Client: What chemical problem does this site on a prophage protein from Enterobacterales pose?

Consultant: Its helices expose leucines and aromatic rings among charged side chains. A binder has to cover greasy surface without leaving those charges buried and unpaired.

Client: The target is: MKYTMKVYKNSPDYHTFLKARFDKSNSGQSFEWAGHRWAYEVTSFDDTGDYELLYRFDDNPYPEEVSVTTDDMTIRDYFAAKALGLCFAQYLNHAEAEGFQDGWRDGVAADAYQMADAMLRAREAS

The starting binder, a three-helix miniprotein of 66 residues, is: GKLEIGKRILEAEQEGIEAGVSASDILFFQVKAMDLLEDAESEEDEEFALEFIQAFLNKVEEARNQ

The predicted pose of the binder on its target:
Amino acid sequence: MKYTMKVYKNSPDYHTFLKARFDKSNSGQSFEWAGHRWAYEVTSFDDTGDYELLYRFDDNPYPEEVSVTTDDMTIRDYFAAKALGLCFAQYLNHAEAEGFQDGWRDGVAADAYQMADAMLRAREAS
Amino acid sequence: GKLEIGKRILEAEQEGIEAGVSASDILFFQVKAMDLLEDAESEEDEEFALEFIQAFLNKVEEARNQ
Repeated sequence: MKYTMKVYKNSPDYHTFLKARFDKSNSGQSFEWAGHRWAYEVTSFDDTGDYELLYRFDDNPYPEEVSVTTDDMTIRDYFAAKALGLCFAQYLNHAEAEGFQDGWRDGVAADAYQMADAMLRAREAS
Repeated sequence: GKLEIGKRILEAEQEGIEAGVSASDILFFQVKAMDLLEDAESEEDEEFALEFIQAFLNKVEEARNQ
């Protein structure tokens, strides 16, 4: 029995996966598929394309549910969520005037993570 | 168009924050919604992006109703 599964962006399962993430019985920690409960591990790619990598939730080598119990992850998630939204708003304002530039999403992510880490460093220094 | 969808993403994100949706759910929504917007090339792609936003908004409504 497999401990991992790939959900490719170009597969019919990808849209179902994305919407299932927000179904009532599912969460950011796990969702049910094919008789098993899976958890999200990482976004990656191979020769077939981009994919989401899932792990068996009940057999995950790293069995911790991060979003509900980990204080450090919660603080960083909080900063990242606030920073991502603000960075995206700035890029969207630019896009309104100039159009979307290639790679704008990567730019948003880079700026957001830089801001979140700067906030953590500033908090530690005070 | 894409600009309108981007504005809808921001609005939905704000509603999720106000409703108390978890940080991890909001982050997942932000990242994947932006991916869908960047990769969109057709009306069908844009339609799915709007469907994804609505799926998140259903989660927001659940959080409001507890």

Consultant: All the structures and binding effects here come from computation, not experiment. Each design is compared with the template, the best design so far.

Client: Is M34L+A55S worse at binding than the starting template?

Consultant: No, it is predicted to be equivalent, so the template stays. In the binder's second helix, Leu34 keeps methionine's contacts with target Phe88 and Trp104, trading Leu84 and Val108 for Arg105. Either greasy side chain seems to serve. Binder Ser55, like alanine, only grazes the target.

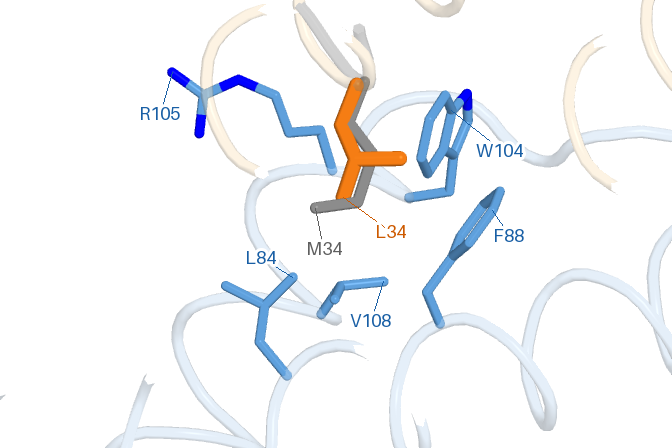
M34L near target Phe88 and Trp104, with the old side chain gray, the new one orange and target residues blue. Dashes in these pictures mark polar contacts in a single prediction; the description keeps to bonds found in a majority of the models.

Client: Would K32N+D35E tighten or loosen the grip?

Consultant: Neither, in the prediction. Binder Asn32 gives up lysine's links to target Thr43 and Glu52 but hydrogen-bonds to Tyr14. The longer binder Glu35 keeps a salt bridge to target Arg105 and adds Lys9. Gains and losses may cancel.

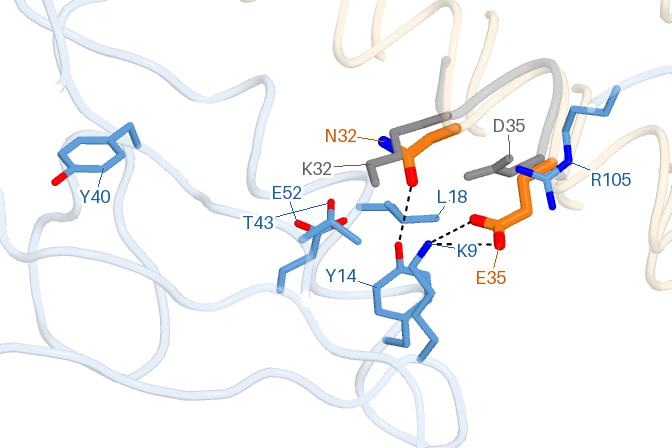
K32N+D35E with target Lys9, Tyr14, Thr43, Glu52 and Arg105.

Client: What would you expect E13N+Q30M to do to binding?

Consultant: Probably strengthen it, so this becomes the template. Binder Gln30 lay against target Leu84; methionine, flexible and nonpolar, also reaches Phe88. That looks the likelier cause, since binder position 13 only skims target Gly85 before and after, but the changes came together.

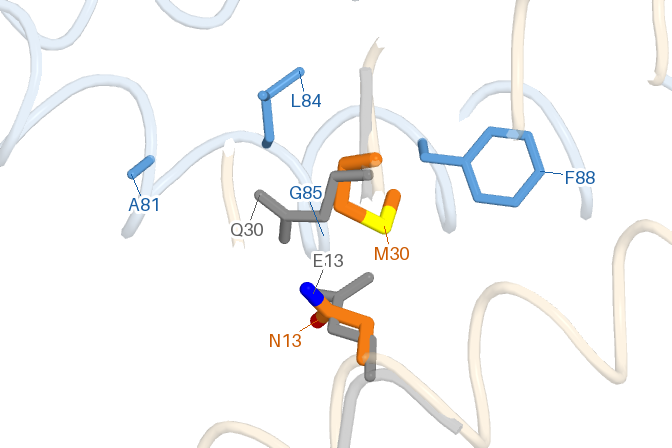
E13N+Q30M with target Leu84, Gly85 and Phe88.

Client: Is N13F+D35S+F52K+F56L worse than the template?

Consultant: Yes, far worse by prediction, with no reliable placement on the target. Binder Asp35 had paired with target Lys9 and Arg105, while binder Phe52 and Phe56, in the third helix, covered target Phe22. Removing the acid and both rings could undermine separate parts of the interface.

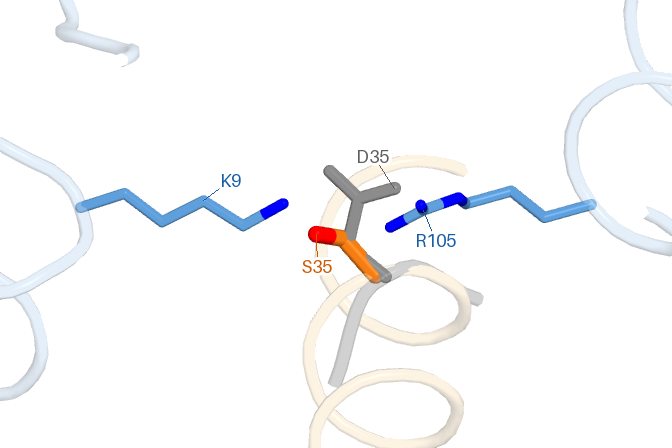
D35S near target Lys9 and Arg105, with the variant laid onto the earlier design's pose.

Client: Would K7R+L27M+M34L+A55S tighten or loosen the grip?

Consultant: Tighten it, the model says, and all four carry into a new template. Binder Met27 keeps leucine's contacts with target Met73 and Ala81 and extends to Ala80 and Leu84. Binder Arg7 preserves the salt bridge to target Glu96. M34L+A55S looked neutral earlier, which points toward Met27 without isolating it.

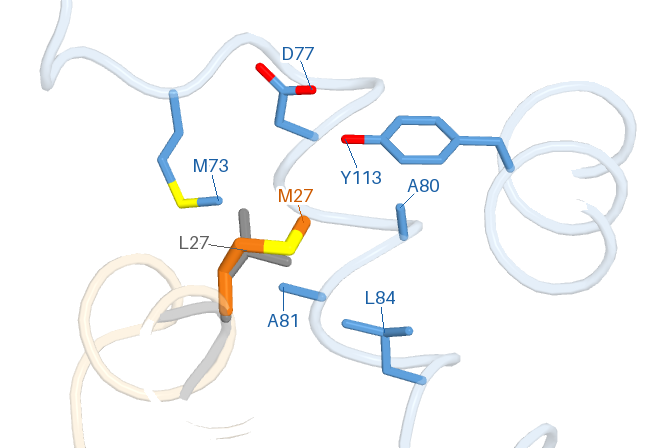
L27M with target Met73, Ala80, Ala81 and Leu84.

Client: What do you expect from F52I+E62D?

Consultant: Probably weaker binding. Binder Ile52 still meets target Leu18 and Phe22 and adds Lys19, but a branched chain may fit there less well than a flat ring. The shorter binder Asp62 nearly loses target Lys24, and binder Lys59 sits near target Arg21, a like charge.

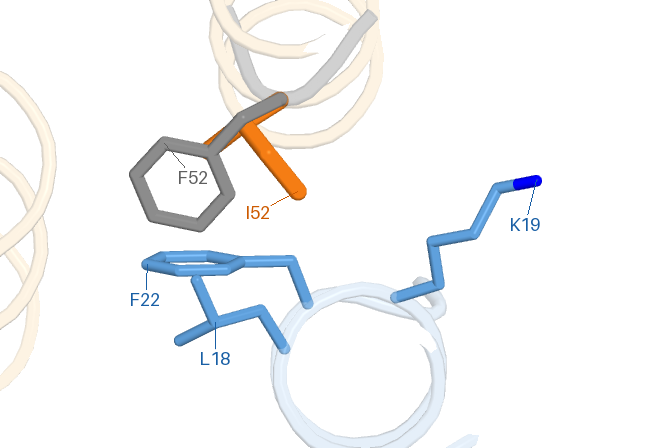
F52I with target Leu18, Lys19 and Phe22.

Client: Does R7A+I26S+F29K+E38K bind worse than the template?

Consultant: Yes, much worse in the prediction, which finds no dependable complex. Binder Arg7 had paired with target Glu96, and binder Glu38 with target Arg105, where lysine would presumably be repelled. Binder Phe29, which rested on target Phe22, also turns charged. The blame cannot be divided.

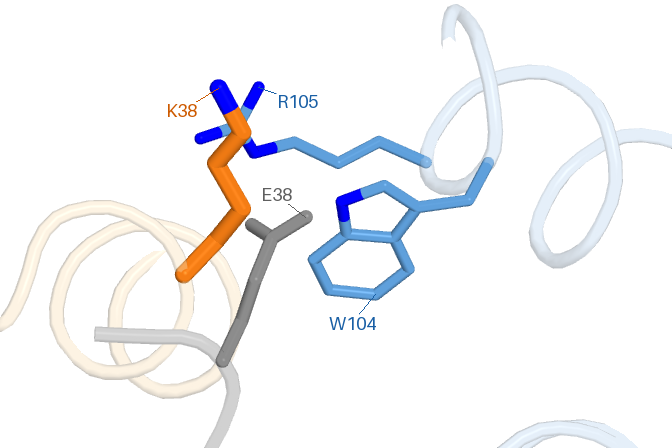
E38K with target Trp104 and Arg105.

Client: Would G6A+M30L+F48E+E51D tighten or loosen the grip?

Consultant: Loosen it greatly, as modelled. Binder Phe48 spanned target His15, Leu18 and Lys19; glutamate hydrogen-bonds to His15 but abandons the rest. Binder Asp51 falls short of the salt bridge to Lys19, and binder Leu30 misses target Phe88. Binder Ala6 now meets target Leu92, apparently too little compensation.

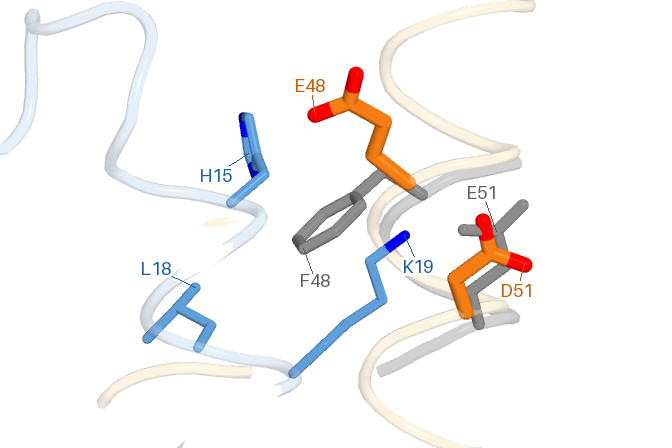
F48E+E51D with target His15, Leu18 and Lys19.

Client: What should M30V+S55M do to binding?

Consultant: Probably weaken it. The short binder Val30 keeps target Leu84 but loses Phe88, as leucine did. Binder Met55 gains contact with target Lys19 and Phe22, yet the design still falls behind, suggesting that reach at position 30 matters more.

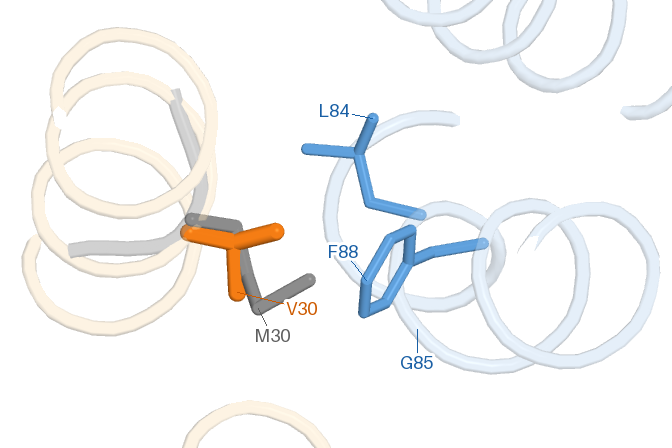
M30V with target Leu84, Gly85 and Phe88.

Client: Is M30Q+E38Q worse than the template?

Consultant: Yes, it is predicted to be far worse. Returning binder position 30 to glutamine again forfeits target Phe88. Binder Gln38 still lies against target Trp104 and Arg105, but an uncharged amide cannot make the salt bridge. Both losses plausibly contribute.

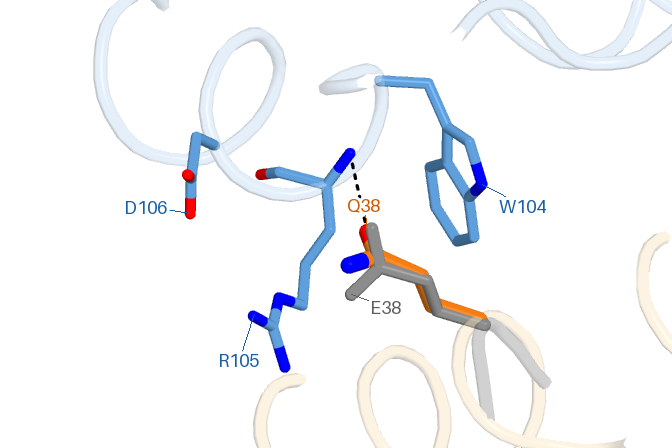
E38Q with target Trp104 and Arg105.

Client: Would F28L+F52K tighten or loosen the grip?

Consultant: Loosen it, by prediction, and the binder shifts. Binder Phe28 nestled among target Phe17, Leu18, Arg21 and Phe22, with binder Phe52 sharing Leu18 and Phe22. Now Leu28 meets target Val66 and Lys52 pairs with target Glu41. The rings seem to have held the original position.

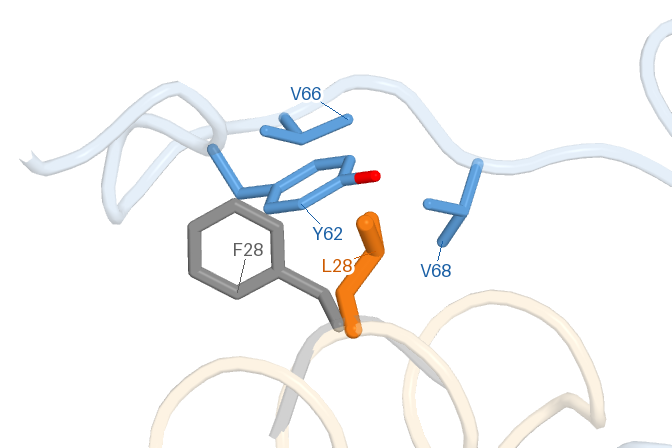
F28L with target Tyr62, Val66 and Val68, the old binder laid onto the new pose.

Client: What effect do you expect from F28W+L34K+F52L+F56M?

Consultant: Probably much weaker binding, and no trustworthy pose emerges. All three replaced binder phenylalanines had touched target Phe22, and tryptophan may be too bulky there. Binder Lys34 also introduces charge where leucine met target Phe88 and Trp104. Any of these could be responsible.

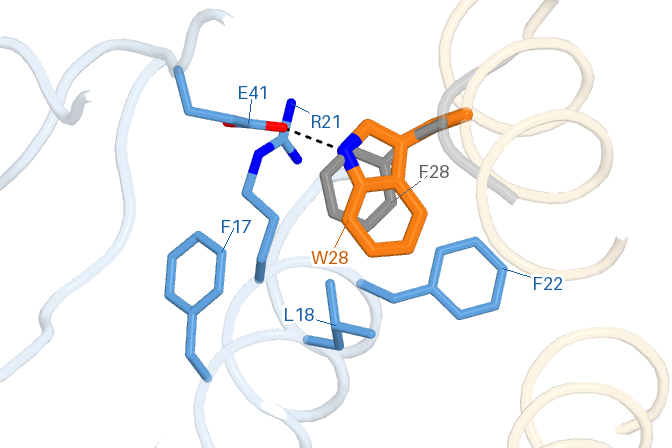
F28W with target Phe17, Leu18, Arg21 and Phe22.

Client: Is A23G+D25E+F28L+F48W worse than the template?

Consultant: Yes, the prediction is far worse, with a displaced binder. Its Glu25, Leu28 and Trp48 find no stable partners, whereas the old side chains engaged the target helix running from His15 to Phe22. Binder Gly23 loses target Tyr78. Both designs containing F28L shift, which hints that this ring is an anchor.

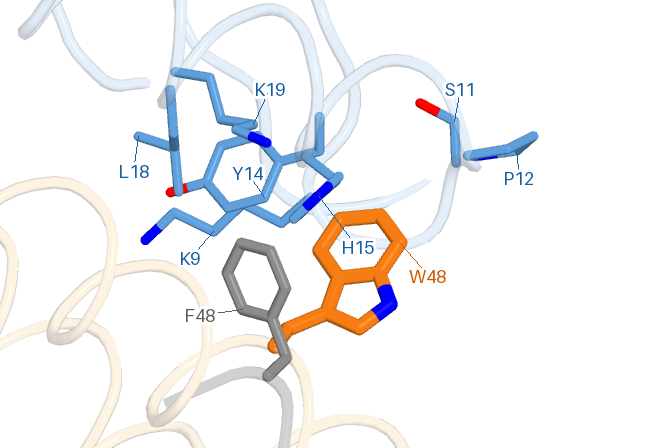
F48W with target His15, Leu18 and Lys19.

Client: Would L3Y+F28E+L34V+D39G tighten or loosen the grip?

Consultant: Loosen it sharply, in the model. Binder Glu28 pairs with target Arg21 but leaves Phe17 and Leu18, seemingly a poor exchange for a ring. Binder Tyr3 loses target Ala95 and Phe100, and binder Gly39 drops the salt bridge to target Lys9. Binder Val34 keeps leucine's partners.

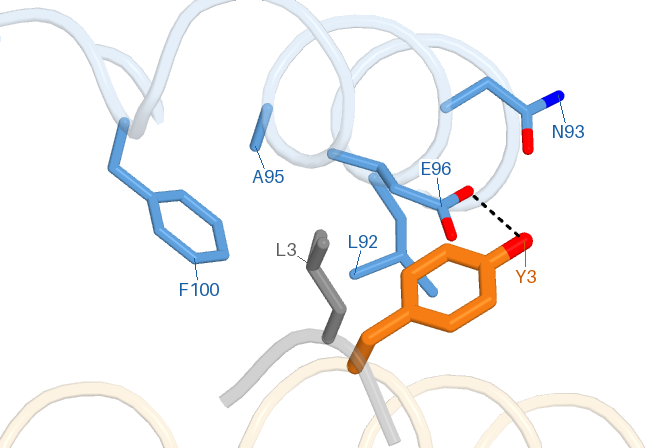
L3Y with target Ala95, Glu96 and Phe100.

Client: What would D25Q+M27V+L37F+F52M do to binding?

Consultant: Probably weaken it greatly. Binder Gln25 trades the salt bridge with target Arg21 for backbone hydrogen bonds. Binder Val27 retains only target Ala81, and binder Phe37 loses target Phe88, although binder Met52 keeps the old ring's partners. Lost reach and lost charge may both count.

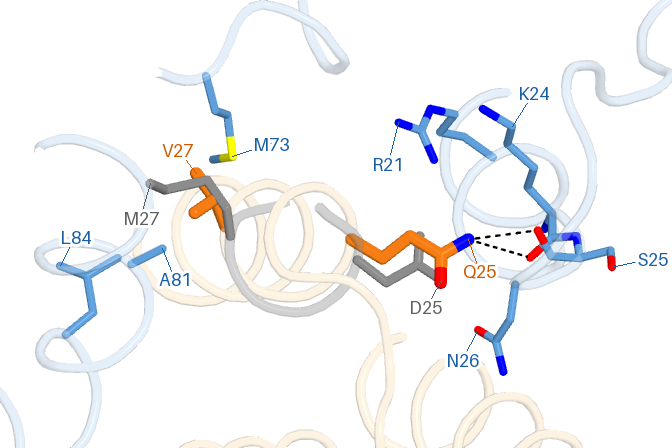
D25Q+M27V with target Arg21, Met73, Ala81 and Leu84.

Client: Is K32R+F56Y worse than the template?

Consultant: No, it is predicted to be about equal, so the template stands. Binder Arg32 keeps lysine's contacts with target Leu18, Thr43 and Glu52 and adds a hydrogen bond to Tyr40. Binder Tyr56 still rests on target Phe22. Preserving the charge and the ring appears sufficient.

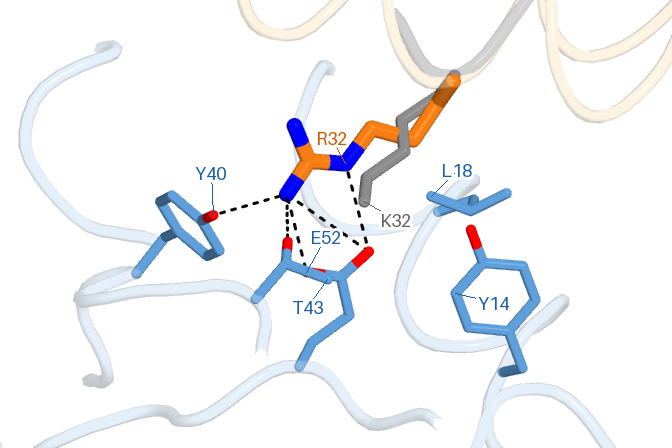
K32R with target Leu18, Tyr40, Thr43 and Glu52.

Client: Which design is best overall?

Consultant: The template carrying K7R+E13N+L27M+Q30M+M34L+A55S, which is predicted to bind far better than the start, with a confidently modelled interface.

Its sequence is: GKLEIGRRILEANQEGIEAGVSASDIMFFMVKALDLLEDAESEEDEEFALEFIQSFLNKVEEARNQ

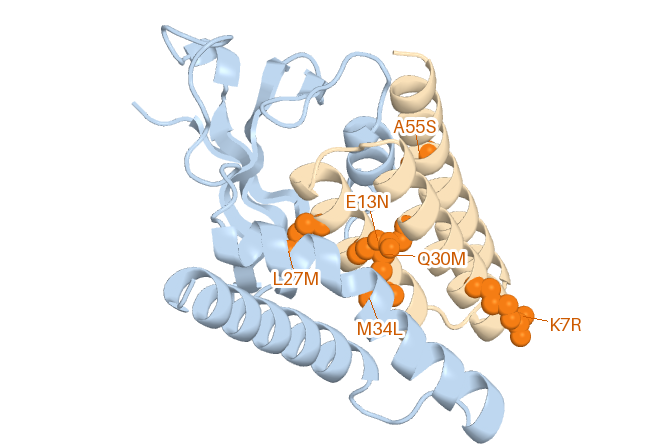
The whole final complex, with the target pale blue, the binder pale orange and side chains that differ from the start as orange spheres.

Client: So what does this target want from a binder?

Consultant: The predictions favor covering two greasy regions. Around target Leu18 and Phe22, they favor aromatic rings at binder positions 28, 29, 48, 52 and 56: phenylalanine, with tyrosine tolerated at 56. Along the target surface from Met73 through Leu84 and Phe88 to Trp104, they favor long, flexible methionines at binder 27 and 30, leucine or methionine at 34, and leucine at 37, with binder Leu3 and Leu10 nearby.

Around these regions, the favored design pairs charges: binder Asp25 with target Arg21, Asp35 and Glu38 with target Arg105, Asp39 with target Lys9, Glu51 with target Lys19, and Arg7 with target Glu96. Binder position 32 appears more forgiving.

The predictions discourage shortening the methionines, replacing the rings with aliphatic or charged side chains, enlarging those at 28 and 48 to tryptophan, and neutralizing or reversing the acids. Because changes always came in groups, each single preference remains an inference.